The target is the bacterial PTS sugar transporter subunit IIA: MRIADHISSKTIKIGLTGKTKDEILKEMVEVLSNSGNIKDPNRIYEAVVERERLCSTGFEHGVAIPHPRQGQPDIVENLTIAFGSSKNGVDFEALDEEPVYIFFMLAAPNDQEHLRALARLSRMLKKEEFREELNKAKTPDDVLKLISKREEELS

The starting design is a minibinder: MLTEEEVLDLIDEYFIELEKSIEKDDDDKFEAKFKFNYFLEQILDIPEANGISSNILNSPEFKKRLSRRSDFFKKYPQLEKQLKKFIKNLR

Structure prediction before any mutation:
Amino acid sequence: MRIADHISSKTIKIGLTGKTKDEILKEMVEVLSNSGNIKDPNRIYEAVVERERLCSTGFEHGVAIPHPRQGQPDIVENLTIAFGSSKNGVDFEALDEEPVYIFFMLAAPNDQEHLRALARLSRMLKKEEFREELNKAKTPDDVLKLISKREEELS
Amino acid sequence: MLTEEEVLDLIDEYFIELEKSIEKDDDDKFEAKFKFNYFLEQILDIPEANGISSNILNSPEFKKRLSRRSDFFKKYPQLEKQLKKFIKNLR
């Protein structure tokens, strides 16, 4: 499974406009829904908010991975991943108490793809150089190229 | 179906395996936080699968068992913060 197969320019937004955690979550669900894989964006939003309420997915290094707790078989047709960047950063209640600038949102139709996608994103994002390049990306094509390059390094 | 004691025993086993995994992956604080966050998601599933309220994670018995992890949380205080927030936000 490759992250690059589940993200496209339609689900990449450079320059998120949300100023609060909730606004960013709503905006990211909209970006995710541009895939055409989400039958009910409101239900995905609710699932993501429920998950974030337990503990922020903004862990450290200005990155967050908002996601539902489980696969969503009734409302997600295919594994779908969205990327968003915020120039000014957002208070996302991150565990290191710093702003978050880079967001990957995912939704999967089942628990297996859900877990595999989360694990692979985490491995991609642990490399500081990759995070720095994502922060500098100017276009959706830049992001797609960076993701493809990083995934080749992991194979 | 497992009893409450058996559910807590299973959660302890998951904690032990998690600690081993995190300690072996010592160069990557991001990966440790991700692994711990995933573990927190799993321990909500274990009581529910056995017809037991997840409020067991707020119980005195769970707190007692959690104190056995004090050496781990001294090494990884951010993970303890994560857990405390998680428990606080249970309904």
């Amino acid at each position: 499974m490759r992250i690059a197969d589940h993200i496209s320019s339609k689900t990449i937004k450079i320059g998120l406009t949300g100023k609060t955690k909730d606004e960013i979550l709503k905006e990211m669900v909209e970006v995710l829904s541009n895939s055409g894989n989400i039958k009910d964006p409101n239900r995905i939003y609710e699932a993501v908010v429920e998950r974030e309420r337990l503990c922020s997915t903004g862990f450290e290094h200005g990155v967050a991975i908002p996601h539902p707790r489980q696969g969503q078989p009734d409302i997600v047709e295919n594994l779908t991943i969205a990327f968003g960047s915020s120039k000014n950063g957002v208070d996302f209640e991150a565990l290191d108490e710093e702003p978050v600038y880079i967001f990957f949102m995912l939704a999967a139709p089942n628990d297996q793809e859900h877990l595999r996608a989360l694990a692979r994103l985490s491995r991609m994002l642990k490399k500081e150089e990759f995070r720095e390049e994502l922060n500098k990306a100017k276009t959706p094509d830049d992001v797609l190229k960076l993701i493809s390059k990083r995934e080749e390094e992991l194979s | 179906m497992l009893t409450e004691e058996e559910v807590l025993d299973l959660i302890d086993e998951y904690f032990i395996e998690l600690e081993k995994s995190i300690e072996k992956d010592d160069d990557d604080k991001f990966e440790a936080k991700f692994k711990f966050n995933y573990f927190l998601e799993q321990i909500l599933d274990i009581p529910e699968a056995n017809g037991i309220s997840s409020n067991i994670l707020n119980s005195p018995e769970f707190k007692k068992r959690l104190s056995r992890r004090s050496d781990f949380f001294k090494k990884y205080p951010q993970l303890e913060k994560q857990l405390k927030k998680f428990i606080k936000n249970l309904r």

Every structure and binding outcome here is computed, and none has been measured.

## Glu31Lys/Glu48Ile

The first candidate is Glu31Lys/Glu48Ile, and the predicted outcome is a loss of affinity. In the starting design, our template, Glu31 grazes the target's Ser122 and Lys126, while Glu48 forms a salt bridge with target Arg69. The candidate has no reliable pose. Putting a positive charge near a lysine and removing a salt bridge could each hurt.

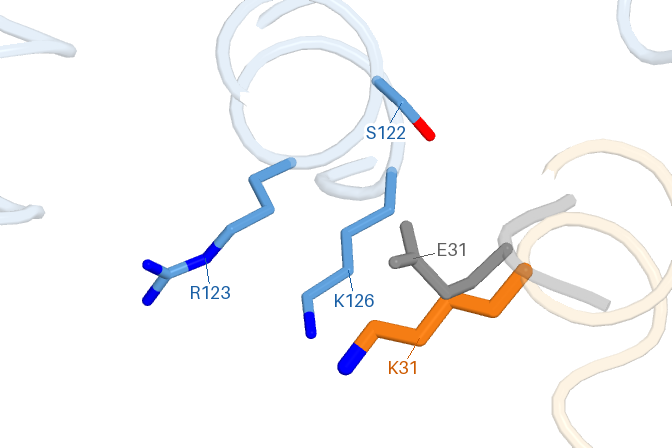
Glu31Lys, overlaid on the template's pose near Ser122, Arg123 and Lys126, with the old side chain gray, the new one orange and target residues blue. In every panel, a dashed line is a polar contact in that particular model; some don't hold up in repeat predictions, and the text doesn't count them.

## Phe30Leu

Compared with the template, Phe30Leu computes as negative for binding. The phenylalanine, on binder helix 2, lies against the target's Phe59, His61, Ser122 and Leu125. Leucine is hydrophobic but smaller, and may fit poorly with the neighbors it has here, though the pose is too uncertain to tell.

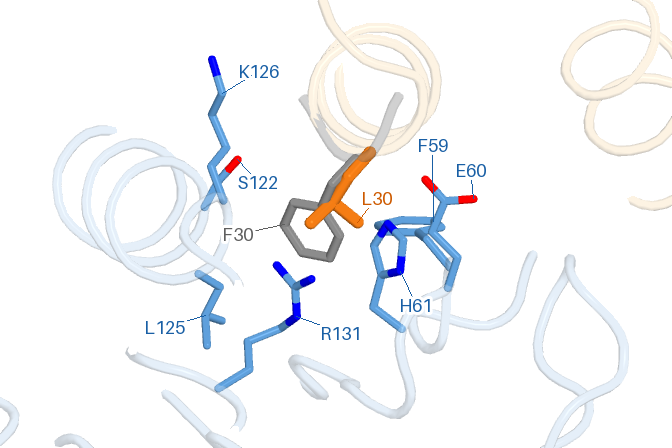
Phe30Leu beside target Phe59, His61, Ser122 and Leu125.

## Leu44Arg

With Leu44Arg, the interaction is expected to be strongly disfavored. Leu44 rests against the target's Arg69, and the candidate cannot be placed with confidence. Repulsion between the two arginines is a likely cause.

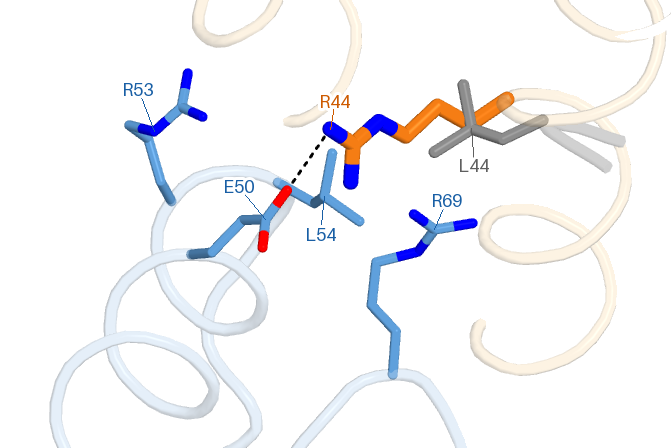
Leu44Arg near target Arg53, Leu54 and Arg69.

## Glu41Arg

The model suggests that Glu41Arg leaves affinity far lower than before. Glu41 forms a salt bridge with target Arg51, hydrogen bonds to His67 and touches Arg69. No dependable pose emerges, plausibly because the replacement puts a positive charge between two target arginines.

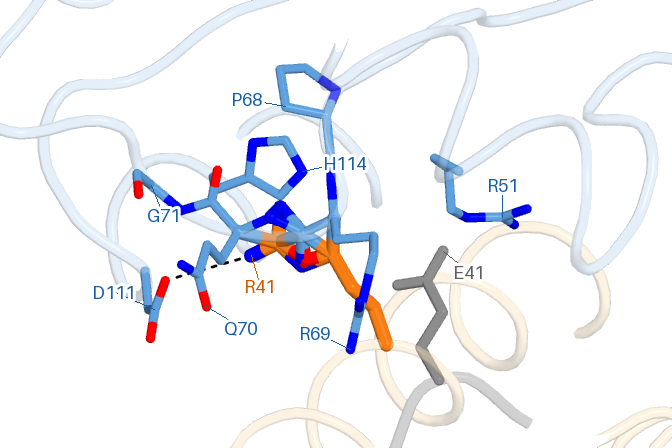
Glu41Arg among target Arg51, Arg69 and His114.

## Phe30Met/Asn89Lys

For Phe30Met/Asn89Lys, the prediction is a large loss of affinity, with no trustworthy pose. Flexible methionine replaces the ring that sits against target Phe59 and Leu125. On binder helix 5, lysine replaces an amide that hydrogen bonds to the backbone of target Arg53. Either change could be responsible.

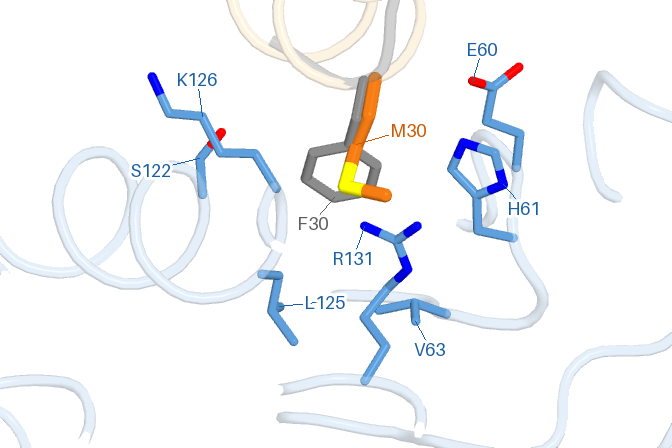
Phe30Met, overlaid on the template's pose near target His61, Val63 and Leu125.

## Asp28Asn/Glu48Phe

Asp28Asn/Glu48Phe computes as strongly negative for binding. The template has salt bridges from Asp28, in a loop, to target Lys126, and from Glu48 to target Arg69. Neither new side chain is charged, which may explain why the candidate finds no convincing pose, but the two effects cannot be separated.

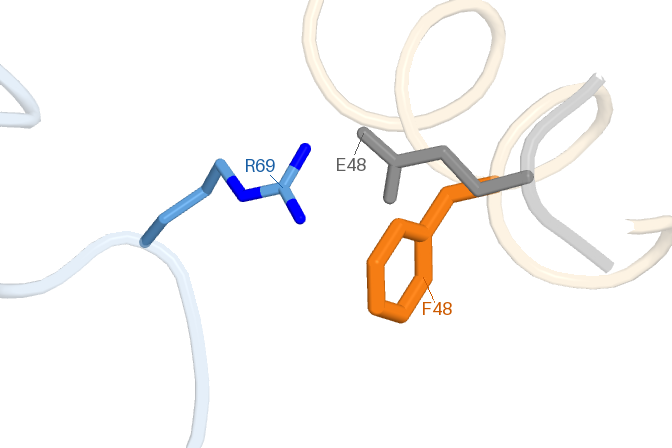
Glu48Phe next to target Arg69.

## Asp45Asn

Under Asp45Asn, the interaction is predicted to be favored. Asp45 has a salt bridge with target Arg69, whereas the asparagine settles against the target's Asp111 and Leu115. A neutral amide probably tolerates the nearby acid better than a carboxylate would.

Other contacts shift too: the binder's Phe30 and Glu31 now lean on target Lys126 in place of Asp28, and binder Tyr38 reaches target Ala119. This candidate becomes the template.

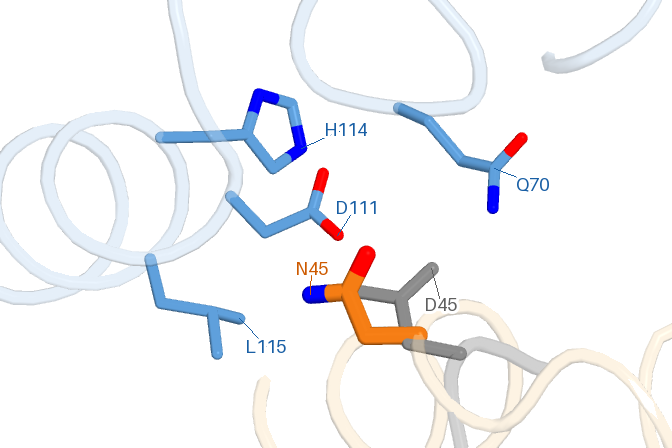
Asp45Asn near target Asp111 and Leu115, with the old binder overlaid on the new pose.

## Tyr38Trp/Asn45Val

The model puts affinity for Tyr38Trp/Asn45Val far below the template's. Tyr38 lies against the target's Leu115 and Ala119, and Asn45 against its Asp111 and Leu115. With no reliable pose, we can only infer that tryptophan is too bulky, that valine suits the polar surroundings badly, or both.

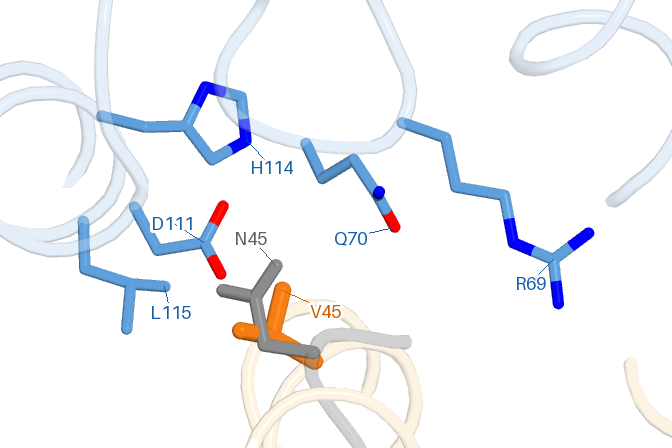
Asn45Val near target Arg69, Asp111 and Leu115.

## Glu41Ser

Glu41Ser brings a large predicted loss of affinity. In this template, Glu41 pairs with target Arg51, hydrogen bonds to both His67 and His114, and touches Leu118. Serine is neutral and probably too short to reach these partners, and the pose becomes uncertain.

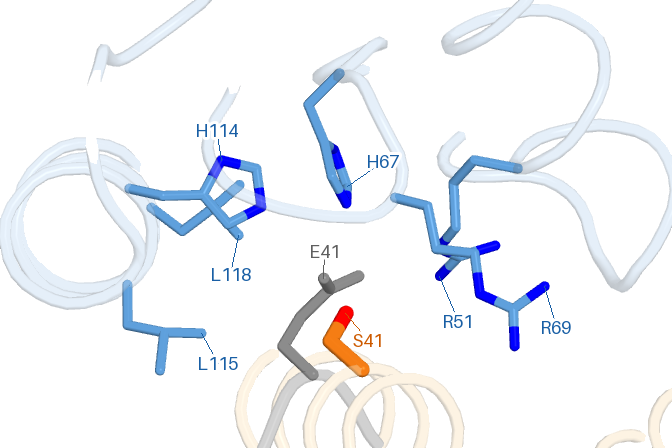
Glu41Ser facing target Arg51, His67 and His114.

## Glu41Tyr

Against the template, Glu41Tyr computes as strongly negative for binding, and its placement is unresolved. Tyrosine has length and a hydroxyl, but cannot form the salt bridge with target Arg51. Its rigid ring may also crowd the target's histidines.

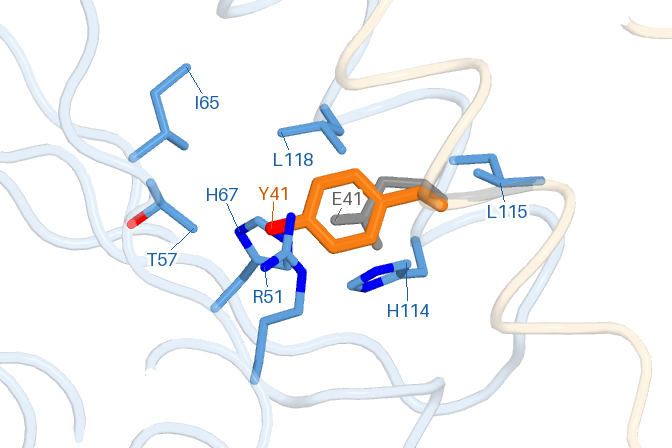
Glu41Tyr, overlaid on the template's pose near target Arg51, His67 and His114.

## Asn50Gln

With Asn50Gln, the interaction is expected to be disfavored. The binder's Asn50 hydrogen bonds to target Arg69 through its backbone, which glutamine could also do. The candidate lacks a dependable pose, and the contacts do not explain why.

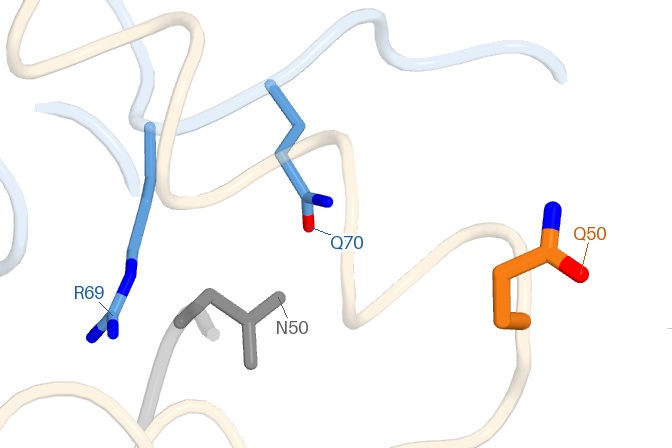
Asn50Gln, overlaid on the template's pose near target Arg69 and Gln70.

## Tyr38Phe

The model suggests that Tyr38Phe lowers affinity. Without its hydroxyl, the ring keeps contact with target Ala119 but trades Leu115 for Leu118. The binder's Glu41 also loses its hydrogen bond to target His114, so the shifted ring may be disturbing that polar network.

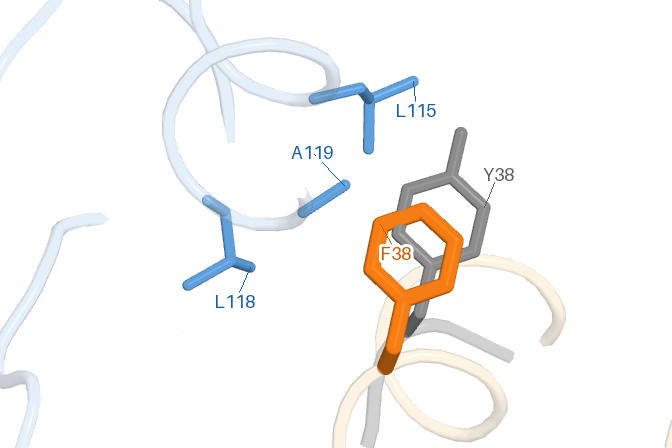
Tyr38Phe against target Leu115, Leu118 and Ala119.

## Lys85Ile

For Lys85Ile, the predicted outcome is a loss of affinity. The lysine, on helix 5, only brushes target Leu54, while isoleucine makes contact with target Cys55. But the hydrogen bond from binder Glu41 to target His114 disappears again, which may outweigh the added hydrophobic contact.

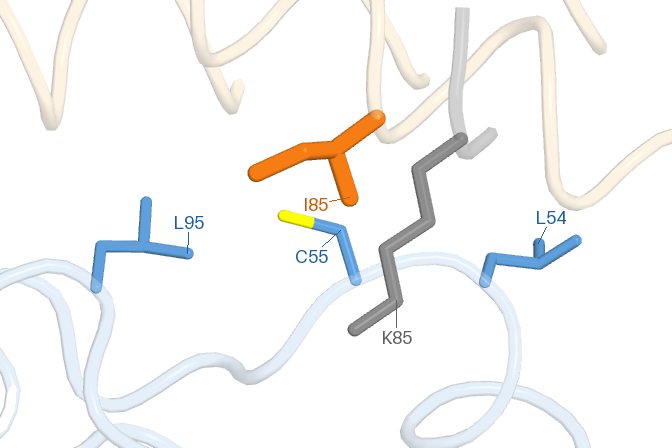
Lys85Ile near target Leu54, Cys55 and Leu95.

## Phe30Leu/Phe34Ile

Phe30Leu/Phe34Ile computes as positive for binding. In the template, Phe30 lies against the target's Glu60, His61, Lys126 and Arg131. Leucine keeps the first two and exchanges the others for hydrophobic Phe59 and Leu125. Isoleucine at 34 keeps target Phe59 and Ser122 and swaps Lys126 for Ile65. New hydrogen bonds link binder Asp28 to target His61, and binder Lys33 to the backbone of target Phe59.

Two smaller side chains, one helical turn apart, may nest together better than two rings. Phe30Leu alone was unfavorable in the starting design, so its value seems to depend on context, and Phe34Ile is untested alone. Both replacements enter the template.

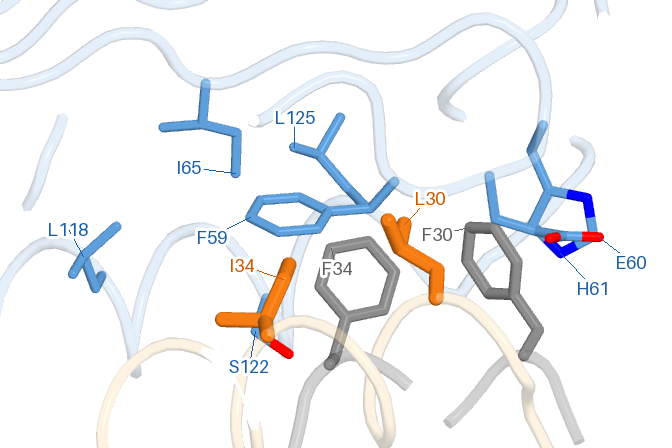
Phe30Leu/Phe34Ile against target Phe59, His61, Ile65 and Leu125.

## Glu41Ile

Under Glu41Ile, the interaction is predicted to be strongly disfavored, with no credible pose. Isoleucine can supply neither the salt bridge to target Arg51 nor the hydrogen bonds to His67 and His114. Like the other replacements here, it points to a need for the carboxylate.

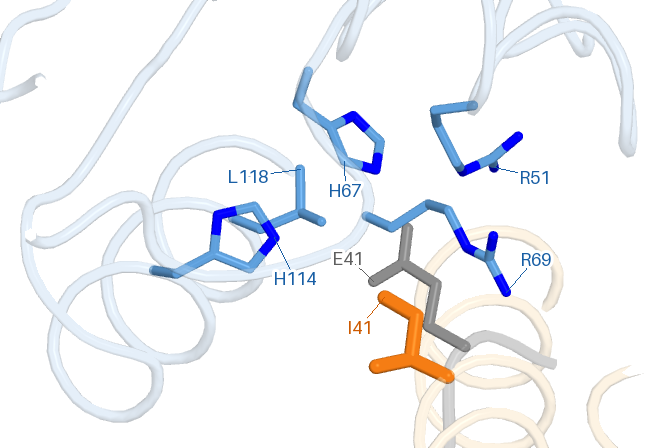
Glu41Ile among target Arg51, His67 and His114.

## Leu40Lys

The model leaves affinity far lower with Leu40Lys and cannot settle on a pose. Leu40 scarcely meets target Cys55, so lost contact explains little. Lysine may disrupt the binder's own packing or bring a positive charge too near the target's arginines.

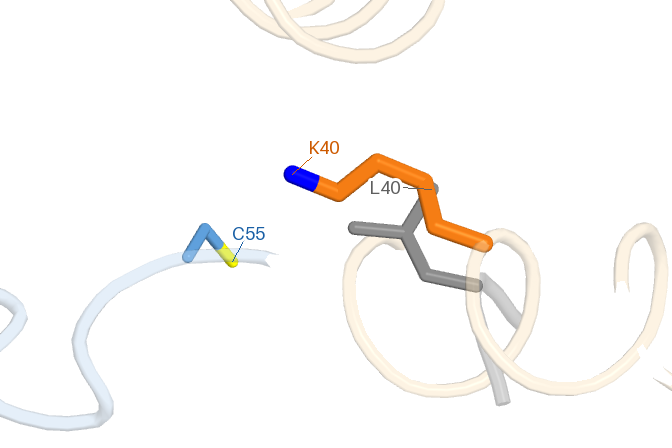
Leu40Lys beside target Cys55.

## Tyr38Ser

Tyr38Ser gives a predicted gain of affinity. The tyrosine presses on target Leu115, whereas serine only skims Leu115 and Leu118, and the binder's Gln42 now rests on Leu115 instead. Removing the ring may let the helix seat more comfortably, which would fit the poorer results with phenylalanine and with the tryptophan-containing pair. Ser38 joins the template.

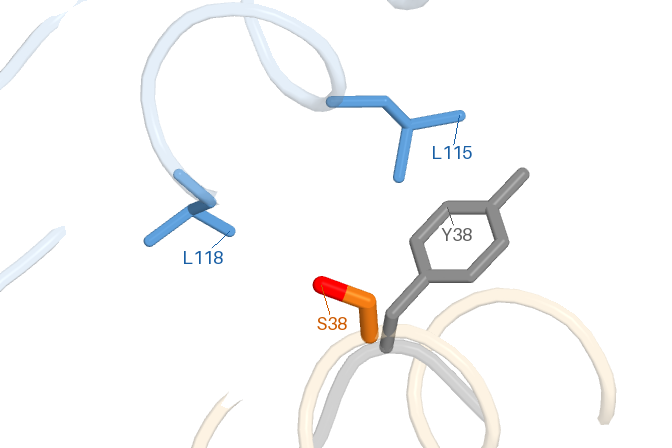
Tyr38Ser near target Leu115 and Leu118.

## Ile22Val

Ile22Val computes as essentially flat for binding. Neither side chain, on helix 1, keeps steady contact with the target. A new contact between binder Arg91 and target Arg53 brings no clear benefit, and the template keeps Ile22.

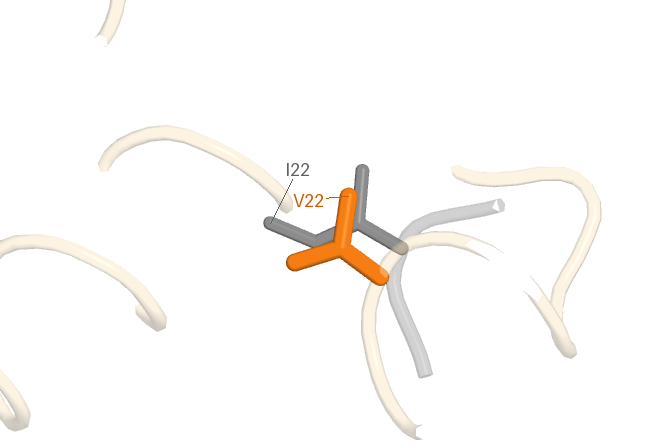
Ile22Val, with no target residue close enough to draw.

## What the target wants

The best design carries Phe30Leu/Phe34Ile/Tyr38Ser/Asp45Asn. It has a confidently modelled interface and is predicted to bind far better than the starting design.

Its sequence is: MLTEEEVLDLIDEYFIELEKSIEKDDDDKLEAKIKFNSFLEQILNIPEANGISSNILNSPEFKKRLSRRSDFFKKYPQLEKQLKKFIKNLR

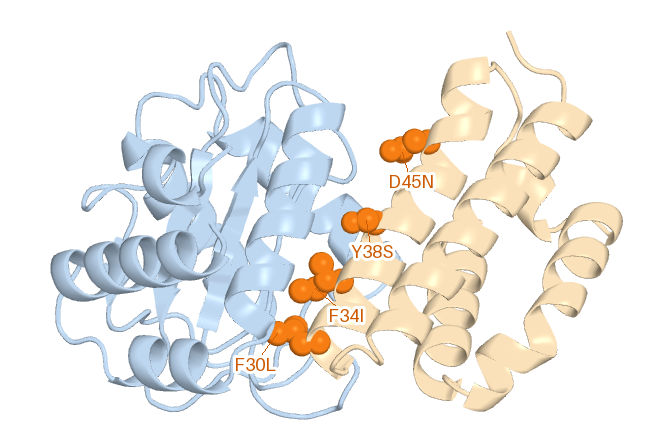
The final complex, with the target pale blue, the binder pale orange and side chains that differ from the start as orange spheres.

The predictions favor an interface carried by helix 2, with glutamate at 41 engaging the target's Arg51, His67 and His114. Positive, small polar, aromatic and aliphatic replacements there all fare far worse. Binder Asn37 adds hydrogen bonds to the same Arg51 and His67.

Toward one end of the helix, they favor medium-sized aliphatic side chains together at 30 and 34, covering the target's Phe59, Val63, Ile65 and Leu125, and a small serine at 38. Salt bridges from binder Glu31 to target Lys126 and binder Lys33 to target Glu60 flank this patch.

Toward the other end, target Arg69 meets the binder's Leu44, Glu48 and Asn45, which now hydrogen bonds to it and is preferred over aspartate. On helix 5, Lys85, Phe86 and Asn89 cover the target's Arg53 to Cys55, though Asn89, like Glu31 and Glu48, was only changed as part of a pair.

The predictions argue against positive charge at binder positions 40, 41 and 44, aromatic bulk at 38, glutamine at 50 and isoleucine at 85, and against extra packing that comes at the expense of Glu41's hydrogen bonds.